Replacements in a minibinder against glycine cleavage system H protein

The target is the bacterial glycine cleavage system H protein.

Target sequence: MSNKPEDLRYTKEHEWLKLDGESAYIGITEYAAEQLGDVVHVELPQPNDEFNKDEAFGVVESVKSVSDMYMPVSAKVIQSNESLLENAGIINEEPYNEGWIVKILITEPTELEDLMTHDQYKEFINDEL

Starting binder sequence: MTREERLEKRAIELLAKYKGRDPELDALYGEIREEVKATPEQQAMLAAVKAEADPEKKRAAFKAYTEAGFALMQKRYGERLERASELLKQ

Every structure and change in binding described here is predicted, not measured.

The first mutant combines p.Arg59Phe and p.Phe70Thr in the binder's fourth helix. Arg59 forms a salt bridge with target Glu13, hydrogen-bonds to the Asp54 backbone and rests against Tyr70, while binder Phe70 lies against target Glu61, Lys64, Ser65 and Val66. Assessed against the target, the mutant shows a large predicted loss in affinity. It cannot be placed reliably, plausibly because a charge pair and a broad ring contact vanish together. The starting design remains the incumbent, the best so far.

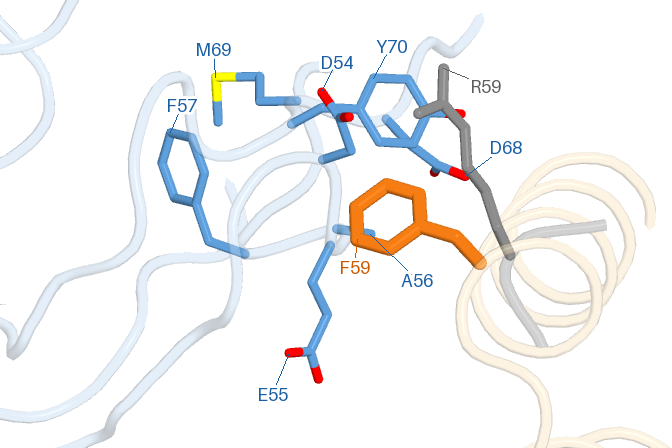
Binder p.Arg59Phe is overlaid on the incumbent's pose, old side chain gray and new orange, with target residues including Asp54, Asp68 and Tyr70 in blue. These views use one predicted model apiece and draw its polar contacts as dashes; the description keeps to bonds found in a majority of the models.

Next, p.Thr66Val accompanies p.Phe70Met. Binder Thr66, one turn from Phe70, touches target Val59 and Val66 and hydrogen-bonds to Asp68. Against the incumbent, this pair is predicted to lose heavily on binding, and no dependable complex emerges. Valine resembles threonine in shape but lacks its hydroxyl, and methionine is flexible where phenylalanine is flat and rigid, so either could be responsible.

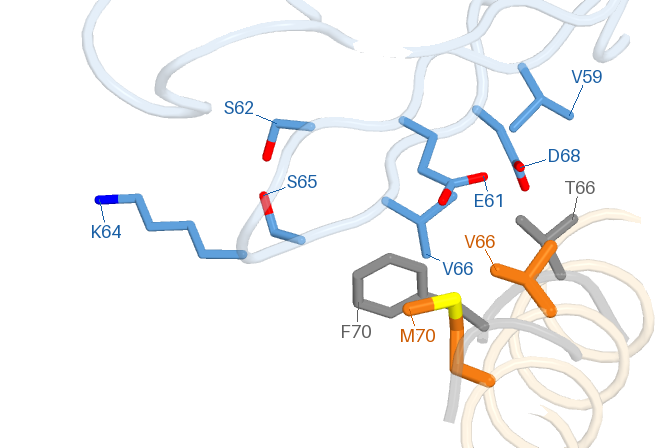
Binder p.Thr66Val and p.Phe70Met are overlaid on the incumbent's pose near target Val59, Val66 and Asp68.

The binder is then altered by p.Arg59Phe and p.Phe70Arg, changing the partners of target Glu13 and the Lys64 loop. Its predicted grip is greatly loosened, and its position becomes uncertain. Net charge and composition are unchanged, which suggests that the location of the charge and the ring is what matters.

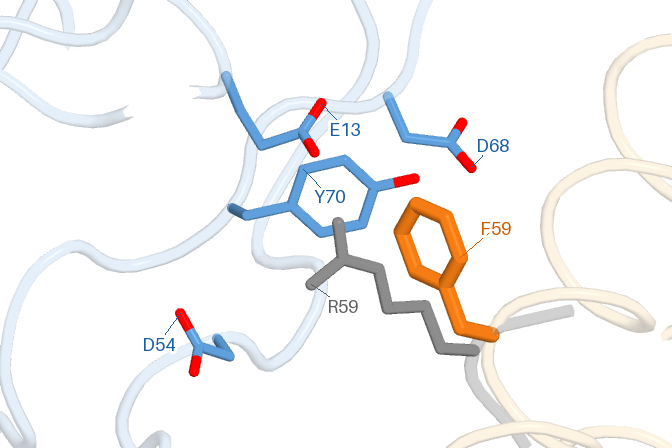
Binder p.Arg59Phe is overlaid on the incumbent's pose beside target Glu13, Asp54, Asp68 and Tyr70.

Another mutant pairs p.Ala16Tyr with p.Phe70Trp. Ala16, in the binder's first helix, only grazes target Val63, on the loop beside binder Phe70. Swapping in these larger residues is expected to leave a weaker binder. Tyr16 reaches target Val40 and Val63, Trp70 keeps the old ring's neighbours, and both hydrogen-bond to target Glu61. However, binder Leu15 and Tyr29 lose their packing against target Val63 and Glu61, respectively. The added bulk may displace contacts that were already useful.

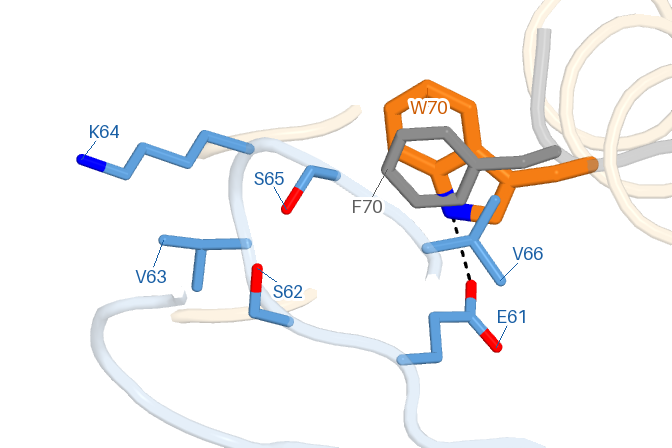
Binder p.Phe70Trp appears beside the target stretch from Glu61 to Val66.

Now p.Tyr29Trp joins p.Phe70Gln. Tyr29, in the binder's second helix, leans on target Glu61 and hydrogen-bonds to it, and Phe70 touches the same glutamate. The computed result is a large loss in affinity, with no trustworthy arrangement of the two chains. Polar glutamine is probably a poor substitute for the ring, though the tryptophan may also contribute.

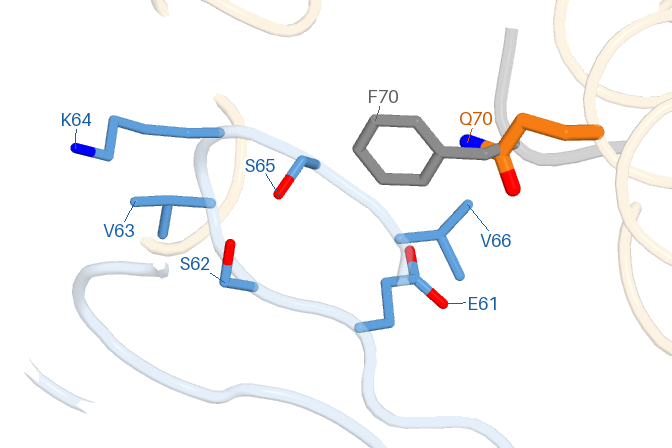
Binder p.Phe70Gln is shown with target residues Glu61 through Val66.

The replacement p.Tyr29Trp returns with p.Arg59Ser, altering the binder's links to target Glu61 and Glu13 while sparing Phe70. In the prediction, this mutant loses to the incumbent by a wide margin. Its contacts cannot be read reliably, but serine is short and uncharged, so it presumably cannot do the work of arginine among acidic residues.

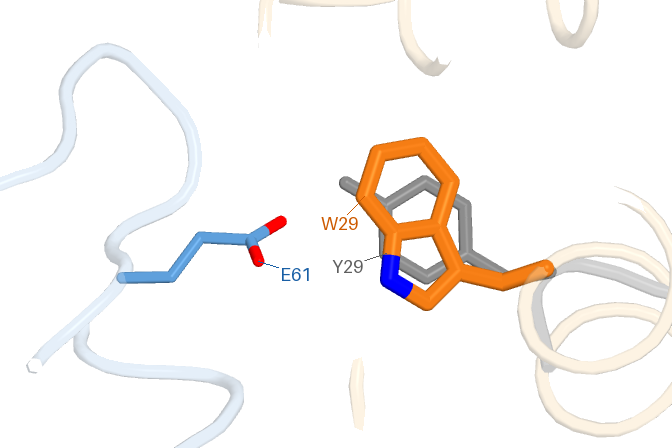
Binder p.Tyr29Trp is overlaid on the incumbent's pose next to target Glu61.

With p.Phe62Tyr and p.Phe70Tyr, two rings on the binder's fourth helix each gain a hydroxyl. Phe62 sits against target Ala56, Val59 and Asp68, and Phe70 against the Lys64 loop. The modelled grip is loosened. Both tyrosines keep the old contacts, and binder Tyr70 adds hydrogen bonds to the target backbone from Ser62 to Ser65, so the contacts do not explain the loss. One possibility is that stripping water from the hydroxyls costs more than the new bonds repay.

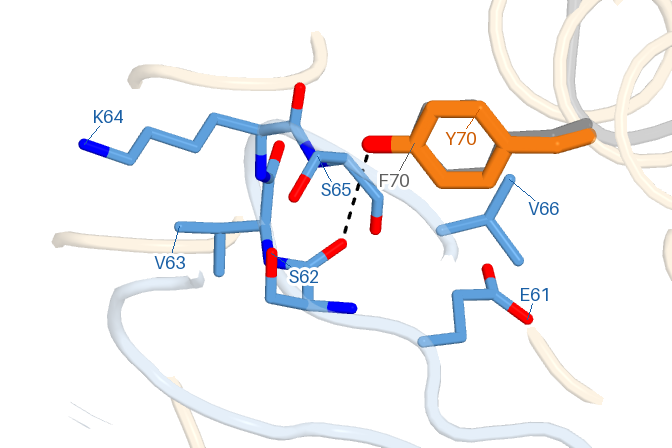
Binder p.Phe70Tyr is drawn alongside target Glu61 through Val66.

The following mutant carries p.Thr66Trp and p.Glu67Asn. Binder Thr66 meets target Val59, Val66 and Asp68, whereas its neighbour Glu67 merely brushes Val66. These replacements are expected to leave a much weaker binder, and no clear binding position is found. Tryptophan may be too large for the space threonine occupies, and like valine earlier, it removes the hydroxyl that serves target Asp68.

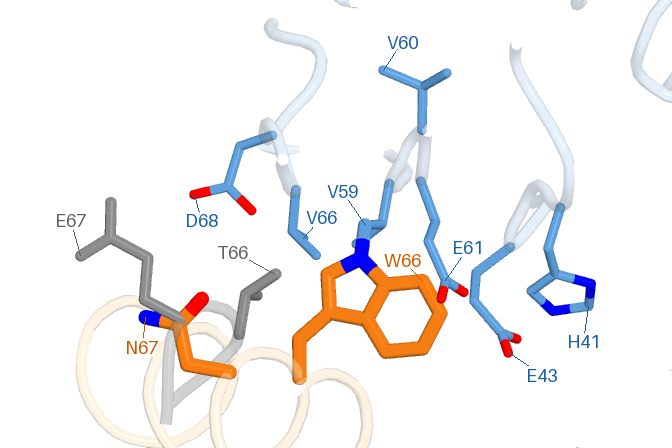
Binder p.Thr66Trp and p.Glu67Asn appear among target residues including Val59, Val66 and Asp68.

Then p.Phe70Trp is paired with p.Gln74Gly. Binder Gln74 lies a turn beyond Phe70 and makes only glancing contact with target Val63, on the same loop. Evaluated against the target, the mutant has a large predicted drop in affinity and no well-defined complex. Trp70 still allowed a defined complex alongside Tyr16, so glycine, which tends to destabilize helices, may add to the damage.

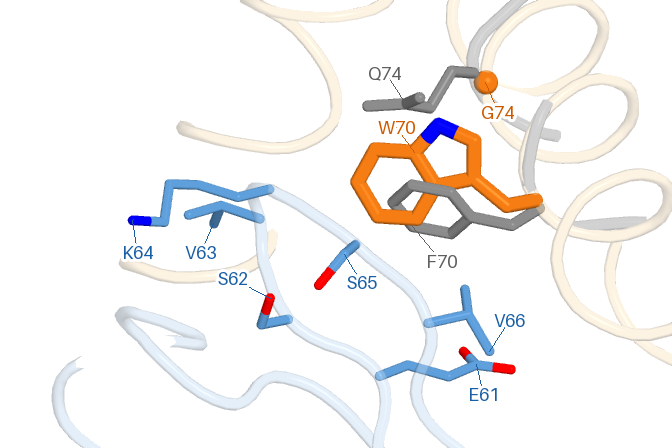
Binder p.Phe70Trp and p.Gln74Gly are shown near target Glu61 through Val66.

The replacements p.Lys9Glu and p.Pro23Lys fall in the binder's first and second helices, at positions with no lasting target contact. Against the incumbent, the prediction is a likely tie. Neither new residue engages the target, which probably explains the tolerance, although binder Tyr29 loses its packing against target Glu61. Neither replacement is kept.

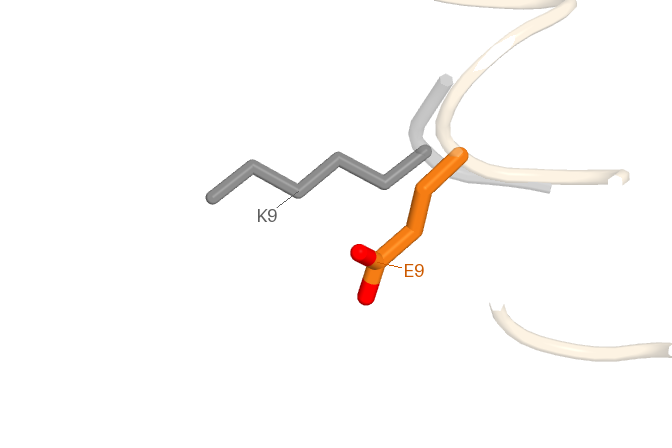
Binder p.Lys9Glu is shown with no target residue near enough to draw.

The binder is next altered by p.Lys37Asn and p.Phe70Thr. Lys37, in the second helix, forms a salt bridge with target Glu43, while Phe70 covers the Lys64 loop. The computed grip is loosened sharply, leaving the binder without a settled position. Asparagine cannot supply the charge pair, but every mutant that changes Phe70 has fared worse, so this says little about Lys37 alone.

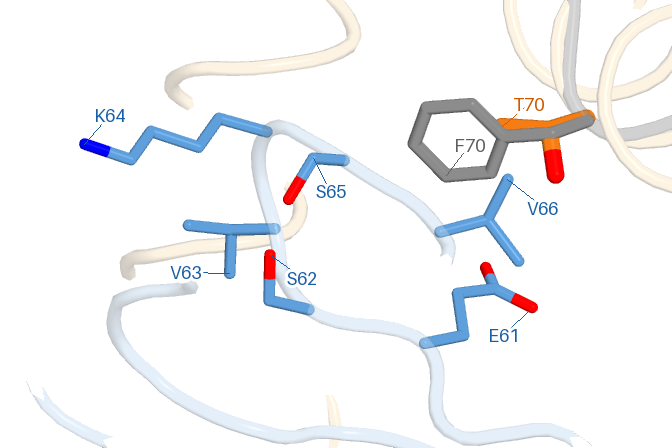
Binder p.Phe70Thr is overlaid on the incumbent's pose by target Glu61 through Val66.

Another mutant combines p.Ala11Ile and p.Phe62His. Ala11, in the binder's first helix, has no regular partner on the target, and Phe62 touches target Ala56, Val59 and Asp68. Swapping these in is expected to give a stronger binder. His62 gives up Val59 but stays against Ala56 and Asp68 and hydrogen-bonds to the latter. Binder Lys63 also gains a backbone hydrogen bond with target Asp68, while Ile11 makes no consistent contact. A small polar ring plausibly suits the aspartate better, though the isoleucine's share cannot be separated. Both replacements enter the new incumbent.

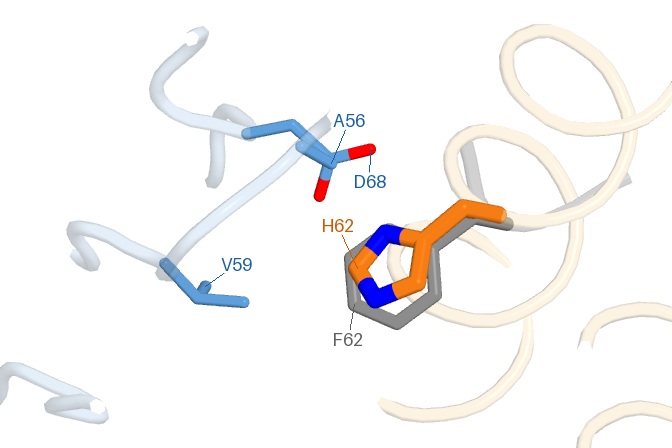
Binder p.Phe62His appears with target Ala56, Val59 and Asp68.

On this background come p.Ile12Thr and p.Lys58Arg. Binder Ile12, in the first helix, rests on target Val63 and Lys64, and binder Lys58, in the fourth, skims target Glu55. The mutant shows essentially no change in predicted affinity. Thr12 and Arg58 reproduce those contacts, perhaps because one retains a branched shape and the other a positive charge. The incumbent stays.

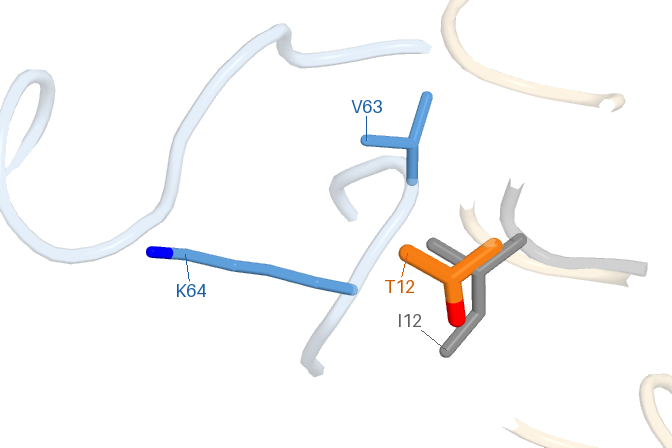
Binder p.Ile12Thr is drawn beside target Val63 and Lys64.

The replacement p.Ile12Thr, facing target Val63 and Lys64, is tried again with p.Asp22Arg, at a binder loop position that does not engage the target. Binding is predicted roughly to tie with the incumbent. This time Thr12 loses its hold, and Arg22 only just reaches target Val40. Binder Glu8, Ile11 and Tyr29 pick up target Lys64, Val63 and Val40, respectively, while binder Lys19 leaves Val40 and Arg33 loses its hydrogen bond to target His41. Gains and losses may cancel, and the mutant is set aside.

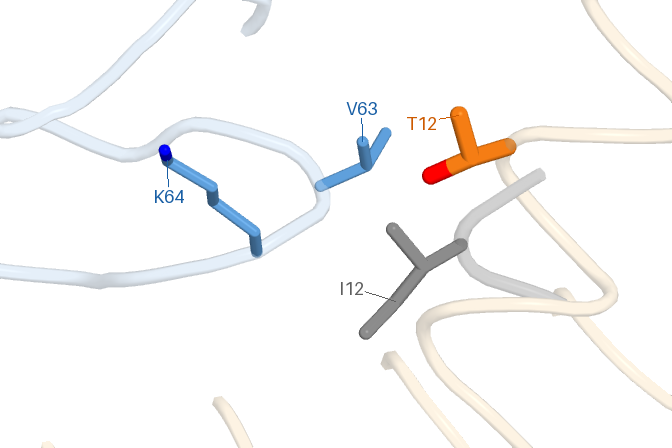
Binder p.Ile12Thr in this mutant is shown with target Val63 and Lys64.

Next the binder receives p.Arg33Tyr and p.His62Lys. Arg33, in the second helix, lies against target His41, hydrogen-bonds to it and forms a salt bridge with Glu61. Binder His62 contacts target Ala56 and Asp68. The modelled grip becomes far looser, and no reliable complex results. Tyrosine cannot preserve the salt bridge, and flexible lysine may fit less well than a ring, even though its charge complements aspartate.

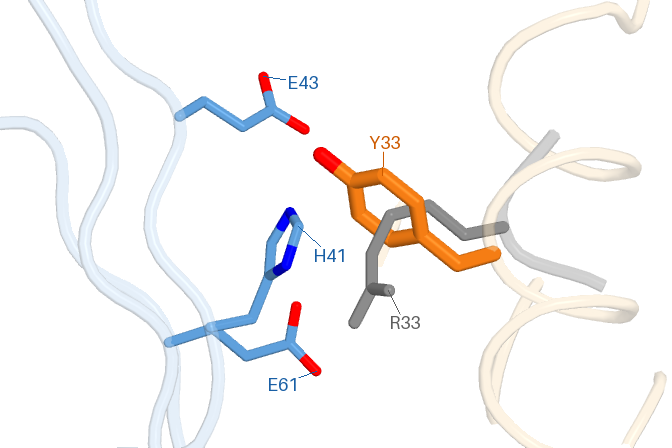
Binder p.Arg33Tyr is overlaid on the incumbent's pose near target His41, Glu43 and Glu61.

A further mutant carries p.Arg59Glu and p.Gln74Thr. Binder Arg59 still engages target Glu13, Asp54 and Tyr70, while Gln74 lightly touches target Val63. Swapping in this pair is predicted to leave a far weaker binder whose placement is unresolved. Repulsion is a likely cause, since a negative side chain would now face two acidic target residues.

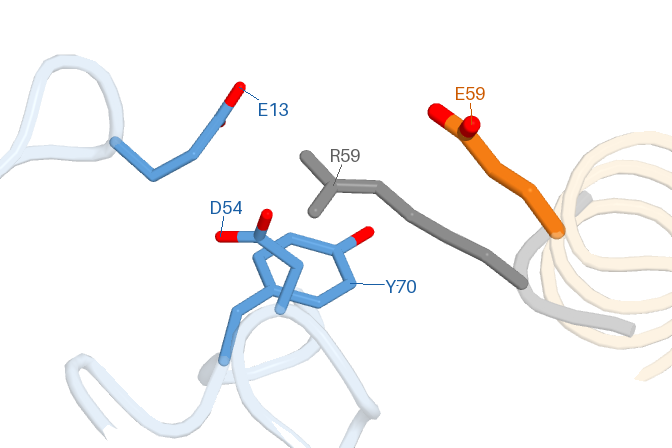
Binder p.Arg59Glu is overlaid on the incumbent's pose beside target Glu13, Asp54 and Tyr70.

Now p.Asp22Arg in the binder's loop is combined with p.Arg80Phe in its fourth helix. Neither original residue has a persistent target contact. Assessed against the target, the mutant shows a large predicted gain in affinity and becomes the incumbent. The new side chains also stay off the target. Elsewhere, binder Glu8 gains target Val63 and Lys64 and binder Ile11 gains Val63, while the Lys19 contact with target Val40 and the Arg33 hydrogen bond to target His41 disappear.

These contacts do not explain the gain, since similar shifts accompanied the tie when p.Asp22Arg came with p.Ile12Thr. Phe80 might stabilize the binder's fold, or Thr12 might have masked a benefit of Arg22, but neither replacement is tested alone.

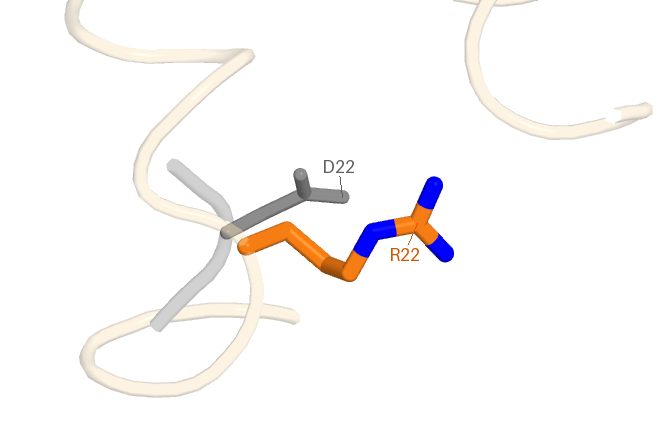
Binder p.Asp22Arg is shown with the earlier binder overlaid on the mutant's pose and no target residue near enough to draw.

The replacements p.Leu15Arg and p.Tyr29Met follow. Leu15, in the binder's first helix, grazes target Val40 and Val63, and Tyr29 touches target Val40 and hydrogen-bonds to Glu61. Against the incumbent, the computed outcome is about even. Met29 falls out of contact, but Arg15 meets target Val40, and both it and binder Arg22 form salt bridges with target Asp38. Among other shifts, binder Lys19 loses a salt bridge with target Glu93. The new interactions seem to offset those surrendered, and the incumbent is retained.

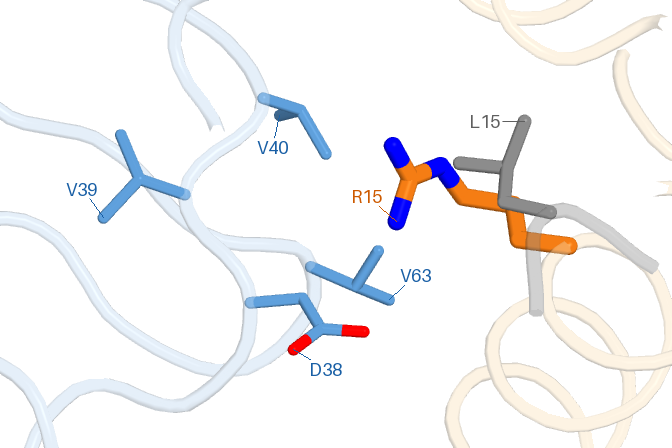
Binder p.Leu15Arg appears with target Asp38, Val39, Val40 and Val63.

The best design overall carries p.Ala11Ile, p.Asp22Arg, p.Phe62His and p.Arg80Phe. It is predicted to bind far better than the starting design, with a confidently modelled interface.

Final binder sequence: MTREERLEKRIIELLAKYKGRRPELDALYGEIREEVKATPEQQAMLAAVKAEADPEKKRAAHKAYTEAGFALMQKRYGEFLERASELLKQ

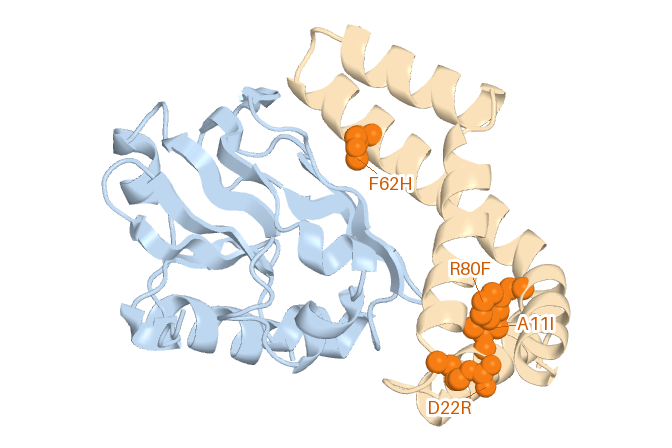
The whole final complex shows the target in pale blue and the binder in pale orange, with side chains that differ from the start as orange spheres.

The predictions favor a binder whose fourth helix carries the core of the interface. They favor arginine at 59 for target Glu13 and Asp54, a compact ring able to hydrogen-bond at 62 for target Asp68, a small hydroxyl-bearing residue at 66 for that aspartate and the nearby valines, and phenylalanine at 70 for the target stretch from Glu61 to Val66. Because replacements always come in pairs, each preference is an inference.

Around that core, the favored design keeps binder Arg33 and Lys37 opposite target Glu61 and Glu43, and binder Ile11 and Ile12 against target Val63. Binder positions 12, 15, 29 and 58 accept some change, and the pairing of Arg22 with Phe80 is favored despite lying off the interface. The predictions discourage removing or reversing the charge at 59, crowding 66, and making 70 larger, more polar or nonaromatic, even when a replacement adds hydrogen bonds.